# A nanobody against a Dyadobacter nuclear transport factor 2 family protein

The target was a nuclear transport factor 2 family protein from an unclassified Dyadobacter.

Target sequence: MIQNSVPHYMGNLAASLPKIECVKGFIKAIWNENNHTEISNFLHDDFTDHSLPFTSLQGKAGLLIYLKELAKKVYHNTEILELSTLDELVICKIRIVTKLLGDKGNESIRPEIIDGYRDFRMSDGKIIGHWENDLRGGY

Starting nanobody, numbered sequentially like the target: EVQLVESGGGLVQAGESLRLSCAASGSFSSIQVVGWYRQPPGKQREGVAAIKNGVVTYYAESVKGRFAISKANAKNTVYLQMNSLRPEDTAVYYCKVLHNGTNYWGQGTQVTVSS

Folding the sequences together gives this model.
């Protein structure tokens, strides 16, 4: 039986998700499907991506710039292999399949596999922190 | 466990070019999140350019169109190509690698641009 009582789920649609569903939705909608206009449904206003270079305190705007530029160069899809929680952390073991875009007539581009973790800190039903850990492989 | 070696600095005339390199060695197999910083004489360290997973995420306004950051995947090396150098680009240049939540800094390489 799913627990009822959602006193802190009231608000926009993403705010009503359990922390696990918020993280799954974020990866699906924002990373895999590029539905970037929905990003505030998943991310807390004080969100920090600790895996963006240079200014580890950049929020939603910095992540959006990165994702938009990434989508121009790389097809990528993230699969969650395992998910666990500890207090306000959601820890995702992930696999990312990537493929470079744009080489016309080049059928030899081989997809690459990146394994590792995306860790999320949750606050008020939204993601407030993000880390990439032990990513192996690359573009 | 990660060692960063910057190279490519030196003394050049205004208008000339330099290419800085940041090579990673040690226990991690690939650097993916890299920034270049510089510290001009008597000033605080400032960000110059950054790249994540092959995507450029930042250029300082003062270097846009003149500097280019890039990554050589096969060499685990990040470059900063610096064209049309000006005396105000004189600084110690540092690379910083962000890996598993930890920032690793190189020792720095001096770039001096004379007029």
């Amino acid at each position: 039986m799913i627990q009822n009582s959602v006193p802190h789920y009231m608000g926009n649609l993403a705010a009503s998700l359990p922390k696990i569903e918020c993280v799954k939705g974020f990866i699906k909608a924002i990373w895999n499907e590029n539905n970037h206009t929905e990003i505030s449904n998943f991310l807390h206003d004080d969100f920090t991506d600790h895996s963006l270079p240079f200014t580890s305190l950049q929020g939603k705007a910095g992540l959006l710039i990165y994702l938009k530029e990434l989508a121009k160069k790389v097809y990528h899809n993230t699969e969650i292999l395992e998910l666990s929680t500890l207090d306000e952390l959601v820890i995702c073991k992930i696999r990312i399949v990537t493929k470079l875009l744009g080489d016309k007539g080049n059928e030899s581009i081989r997809p690459e596999i990146i394994d590792g973790y995306r860790d999320f800190r949750m606050s008020d039903g939204k993601i407030i922190g993000h880390w990439e850990n032990d990513l192996r492989g690359g573009y | 466990e990660v060692q960063l070696v910057e190279s490519g600095g030196g003394l050049v005339q205004a208008g000339e070019s330099l290419r800085l390199s940041c090579a990673a060695s040690g226990s991690f197999s690939s650097i993916q999140v890299v920034g270049w910083y510089r510290q001009p004489p008597g000033k605080q360290r400032e960000g110059v350019a950054a790249i994540k997973n092959g995507v450029v995420t930042y250029y300082a306004e003062s270097v846009k169109g003149r500097f280019a950051i890039s990554k050589a995947n096969a060499k685990n090396t990040v470059y900063l190509q610096m064209n049309s150098l000006r005396p105000e680009d004189t600084a110690v240049y540092y690379c910083k690698v962000l890996h598993n939540g930890t920032n690793y800094w190189g020792q720095g390489t001096q770039v001096t641009v004379s007029s």

All structures and binding effects here were computed, and none was tested experimentally.

## CDR1 and CDR2 at the target's Pro53 and Tyr66

The first variant combined p.Val33Ile in CDR1, where valine rested on the target's Pro53, with p.Lys96Trp at a CDR3 position without steady contact. Predicted affinity decreased sharply against the starting design, the current lead. No reliable pose emerged, so the cause was unclear.

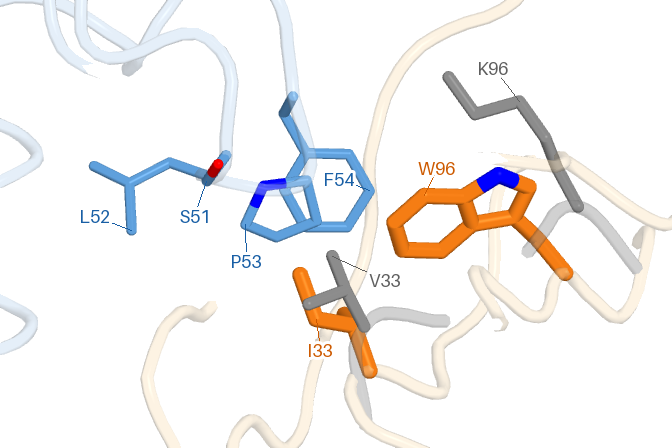
p.Val33Ile and p.Lys96Trp near target Pro53 and Phe54, with old side chains gray, new ones orange and target residues blue. These views use one predicted model apiece and draw its polar contacts as dashes; the description keeps to bonds found in a majority of the models.

Next, p.Val33Ile was paired with p.Ala50Tyr in CDR2, where alanine lay against the target's Pro53 and Phe54. The result was a large predicted loss. Placement was uncertain, but the extra bulk may have crowded this hydrophobic patch.

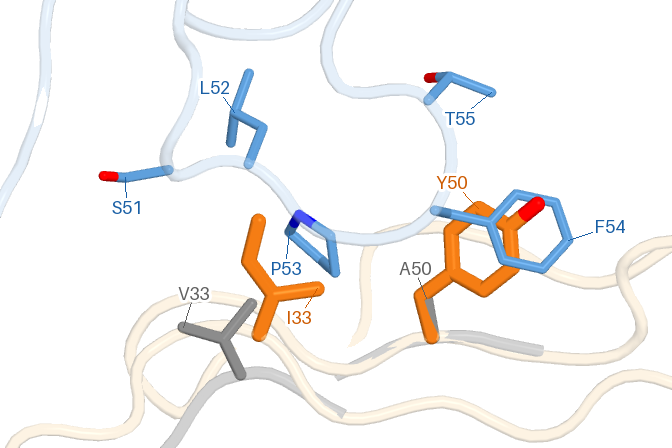
p.Val33Ile and p.Ala50Tyr, overlaid on the earlier pose, near target Pro53 and Phe54.

Three CDR2 replacements followed: p.Lys52Tyr, p.Asn53Leu and p.Thr57Val. Lys52 formed a salt bridge with the target's Glu132, hydrogen-bonded to its Ser51 backbone and touched Leu52 and Tyr66. Asn53 hydrogen-bonded to that tyrosine, and Thr57 leaned on it. By the model, this variant was far less likely to bind. It had no dependable pose, perhaps because the charge pairing and Asn53's hydrogen bond were both removed.

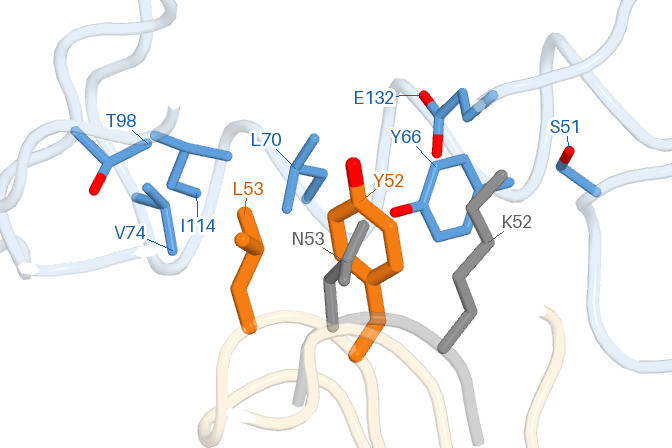
p.Lys52Tyr and p.Asn53Leu near target Ser51, Tyr66 and Glu132.

Another variant carried p.Ile51Thr, p.Thr57Ser and p.Gly101Glu, the last in CDR3. Of the old residues, only Thr57 made steady contact, with the target's Tyr66. Predicted affinity fell steeply, and the unresolved complex offered no explanation.

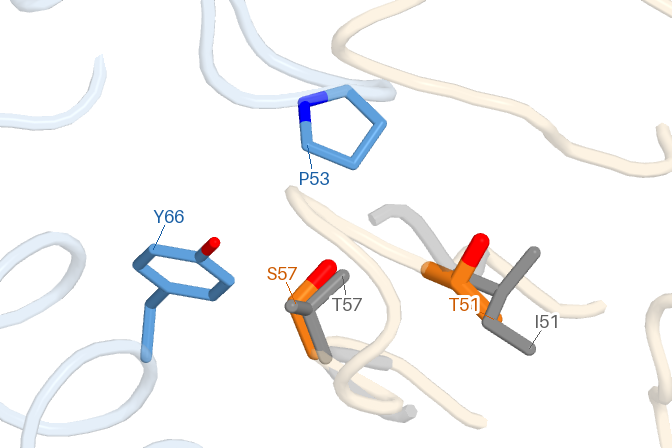
p.Thr57Ser and p.Ile51Thr, overlaid on the earlier pose, near target Pro53 and Tyr66.

Then p.Lys52Tyr returned with p.Gly54Ile, changing both the salt-bridging lysine and a glycine whose backbone hydrogen-bonded to the target's Lys73. A large predicted loss followed, without a trustworthy pose. Tyrosine could not supply the positive charge, and isoleucine may have strained the loop.

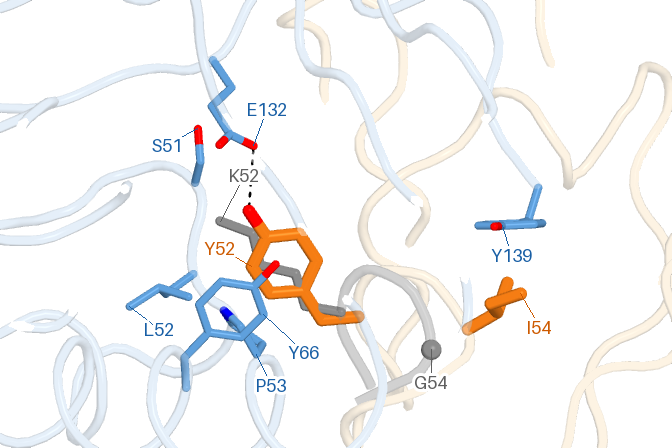
p.Lys52Tyr and p.Gly54Ile near target Ser51, Tyr66 and Glu132.

## Around the target's Phe54

The pair p.Gly35Arg and p.Ile51Met replaced a CDR1 glycine that grazed the target's Phe54 and an isoleucine with no lasting contact. The model made binding much less likely. Though the pose was unsettled, a charge beside that nonpolar ring may have been costly.

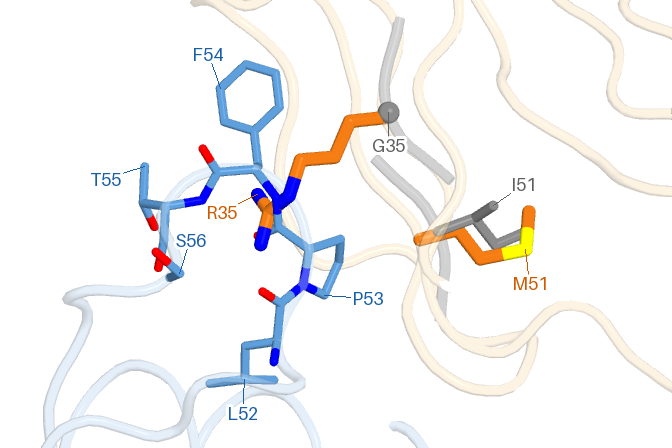
p.Ile51Met and p.Gly35Arg, overlaid on the earlier pose, near target Pro53 and Phe54.

Gly35 changed again in p.Gly35Tyr, alongside p.Tyr58Thr in CDR2, where tyrosine had packed against the target's Phe54. Predicted affinity was essentially unchanged, and the current lead stayed. Tyr35 covered the target's Pro53 and Phe54, while Thr58 met Phe54 and Leu57. Nanobody Val56 took up contact with target Tyr66 and Leu70, as Val55 left Tyr66 and Glu69 and Gly54 lost its bond to Lys73. These shifts may have offset one another.

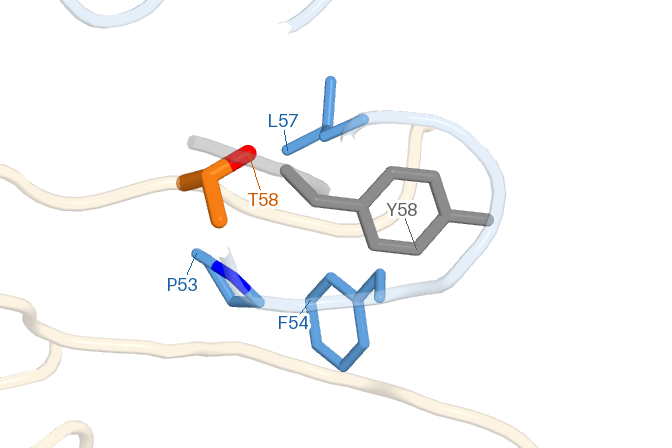
p.Tyr58Thr near target Pro53, Phe54 and Leu57.

## CDR3 at the target's Asn133 and Asp134, with CDR1 and CDR2

In the next variant, p.Tyr58Trp enlarged the ring on the target's Phe54. With it, p.Asn100Ser shortened a CDR3 residue that touched the target's Asn133 and hydrogen-bonded to Asp134's backbone and side chain. The predicted loss was large. No pose was convincing, but tryptophan may have been too bulky, or serine too short.

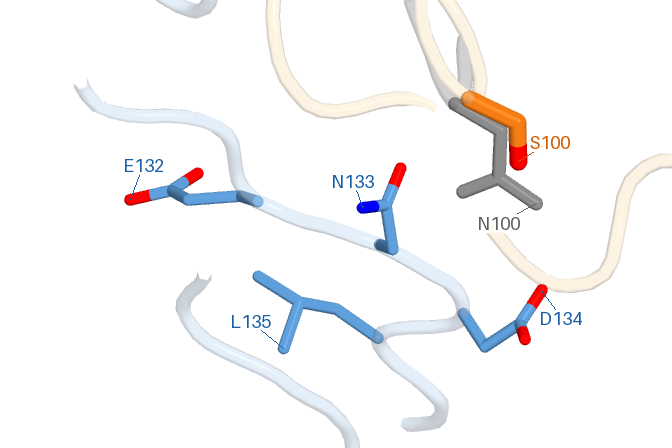
p.Asn100Ser, overlaid on the earlier pose, near target Asn133 and Asp134.

Together, p.Ala50Tyr, p.Asn53Val and p.Asn100Gln altered the residues facing the target's Pro53 and Phe54, its Tyr66 and its Asp134, respectively. Predicted affinity decreased greatly, with no clear binding mode. Crowding or disrupted hydrogen bonds could each have contributed.

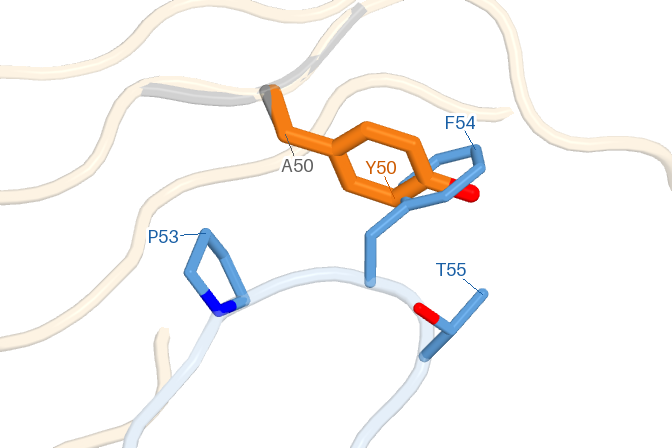
p.Ala50Tyr, overlaid on the earlier pose, near target Pro53 and Phe54.

With p.Val33Pro and p.Asn100Ala, the valine on the target's Pro53 and the asparagine on its Asp134 changed together. This variant was less likely to bind, by the model. Its orientation was uncertain, although alanine could not have kept the side-chain hydrogen bonding.

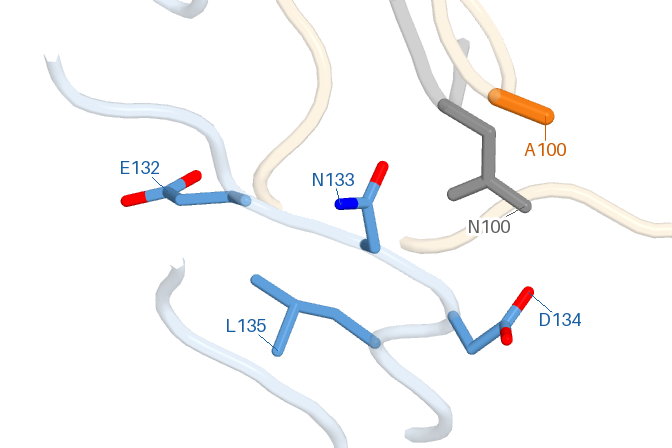
p.Asn100Ala, overlaid on the earlier pose, near target Asn133 and Asp134.

The replacements p.Val34Ser, p.Leu98Ile and p.Asn100Arg affected a CDR1 valine without stable contact, a CDR3 leucine on the target's Ser51, and Asp134's partner again. They brought a predicted loss and no firm pose. Arginine may have been poorly suited to the vicinity of the target's Arg136.

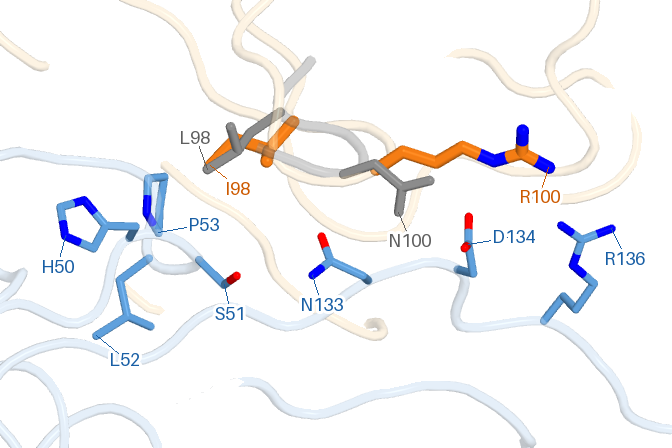
p.Asn100Arg and p.Leu98Ile near target Ser51, Asp134 and Arg136.

Next, p.Tyr58Phe removed the hydroxyl from the ring on the target's Phe54, and p.Gly101Ser added a side chain where there had been no steady contact. Predicted affinity increased greatly, making this the current lead. Phe58 nestled among the target's Pro53, Phe54, Leu57 and Tyr66, and Ser101 hydrogen-bonded to its Asn133. Nanobody Val55 left target Tyr66 and Glu69 and took over Gly54's bond to Lys73, while Val56 moved onto Tyr66. Fuller hydrophobic burial and the added hydrogen bond could both have helped, but neither replacement was tried alone.

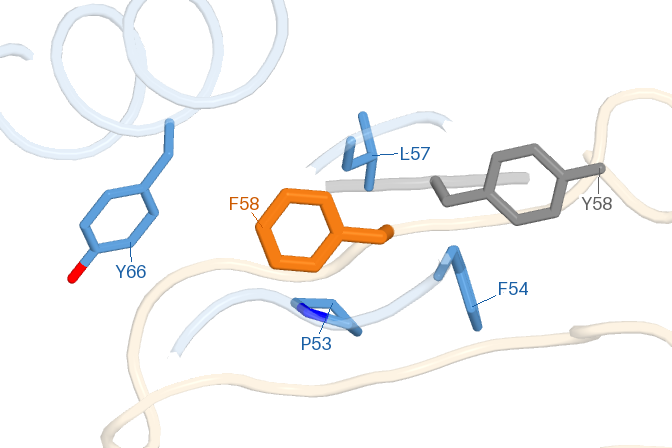
p.Tyr58Phe near target Pro53, Phe54, Leu57 and Tyr66.

On that background came p.Lys52Arg, p.Phe58Ile and p.Ser101Asn, changing the partners of the target's Glu132, hydrophobic patch and Asn133. The outcome was a large predicted loss. The complex was poorly defined, so retaining a positive charge at position 52 apparently could not secure it.

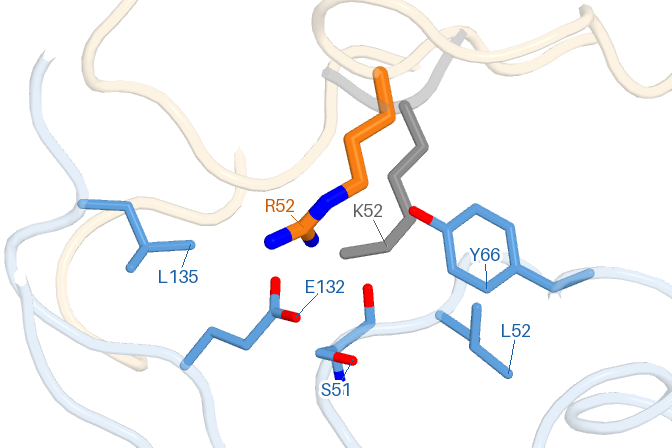
p.Lys52Arg, overlaid on the earlier pose, near target Ser51, Tyr66 and Glu132.

## The target's Tyr66 and Arg136

The next variant combined p.Lys52Ser, p.Asn53Trp and p.Asn100Lys, at residues bonded to the target's Glu132 and Ser51, its Tyr66 and its Asp134 backbone, respectively. Predicted affinity decreased from the current lead. Ser52 and Trp53 both hydrogen-bonded to the target's Tyr66, and the tryptophan reached Leu70, Val74, His76 and Thr98. However, the salt bridge and the bond to Asp134 were gone, and Lys100 sat near the target's like-charged Arg136. Those costs probably outweighed the added packing.

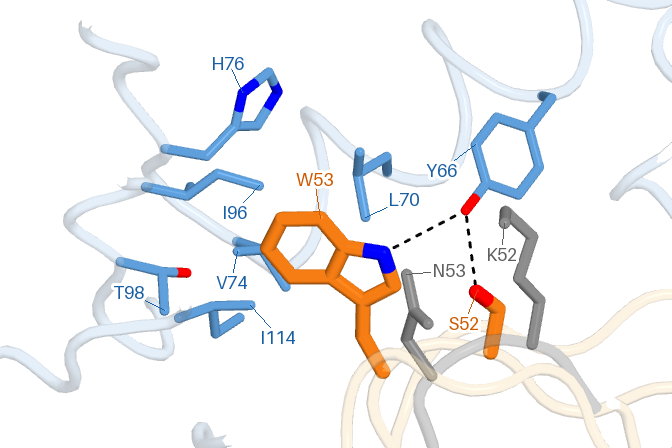
p.Asn53Trp and p.Lys52Ser near target Tyr66, Leu70, Val74 and His76.

Also made from the current lead were p.Ser29Phe, p.Asn53Ser and p.Asn103Asp. Ser29 in CDR1 had touched the target's Arg136, Asn53 had bonded to its Tyr66, and Asn103 in CDR3 had no steady partner. Together they gave a predicted gain and were kept. Ser53 preserved the hydrogen bond, Phe29 only brushed the target's Leu135 and Arg136, and Asp103 still lacked a partner. These contacts did not explain the gain.

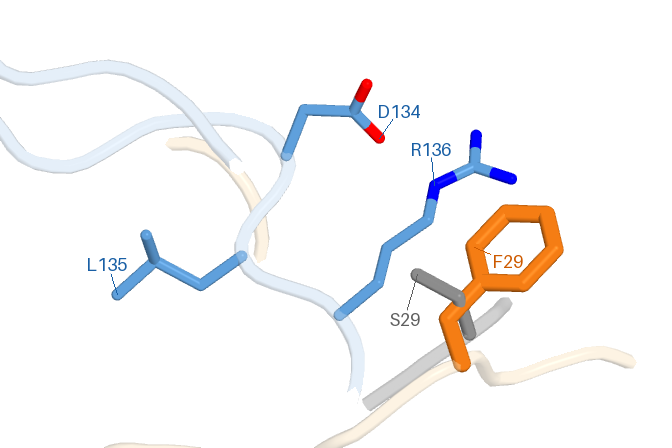
p.Ser29Phe near target Asp134, Leu135 and Arg136.

## The complete interface

That variant was the best overall, carrying p.Ser29Phe, p.Asn53Ser, p.Tyr58Phe, p.Gly101Ser and p.Asn103Asp. By the model, it was far more likely to bind than the starting design, although its interface was predicted with only moderate confidence.

Final nanobody: EVQLVESGGGLVQAGESLRLSCAASGSFFSIQVVGWYRQPPGKQREGVAAIKSGVVTFYAESVKGRFAISKANAKNTVYLQMNSLRPEDTAVYYCKVLHNSTDYWGQGTQVTVSS

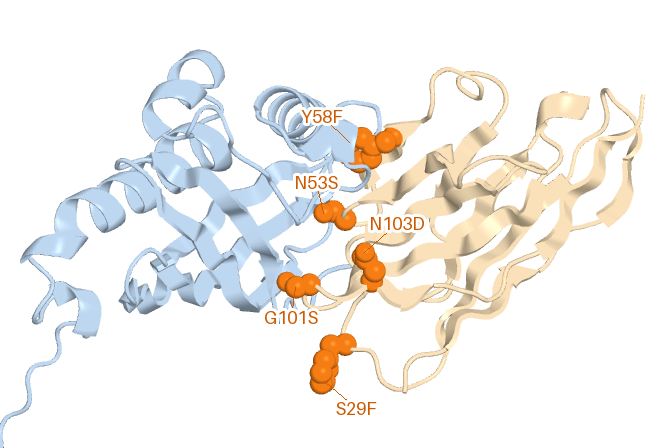
The final complex, with the target pale blue, the nanobody pale orange and side chains differing from the start as orange spheres.

The predictions favored hydrophobic cover for the target's Pro53 and Phe54: compact Val33 and Ala50, framework Tyr37, and Phe58 reaching on to target Leu57 and Tyr66. Nanobody Val55 and Val56 extended that cover to the target's Val74 and Leu70. The preferred polar partners were Lys52 for target Glu132 and the Ser51 backbone, a hydrogen-bonding side chain at 53 for Tyr66, Asn100 for the Asp134 backbone, and Ser101 for Asn133.

Every variant that replaced nanobody Val33, Ala50, Lys52 or Asn100 showed a predicted loss, though always with other replacements present. With that caveat, the predictions argued against added bulk at 33 or 50, giving up Lys52, and placing a positive charge at 100 near the target's Arg136.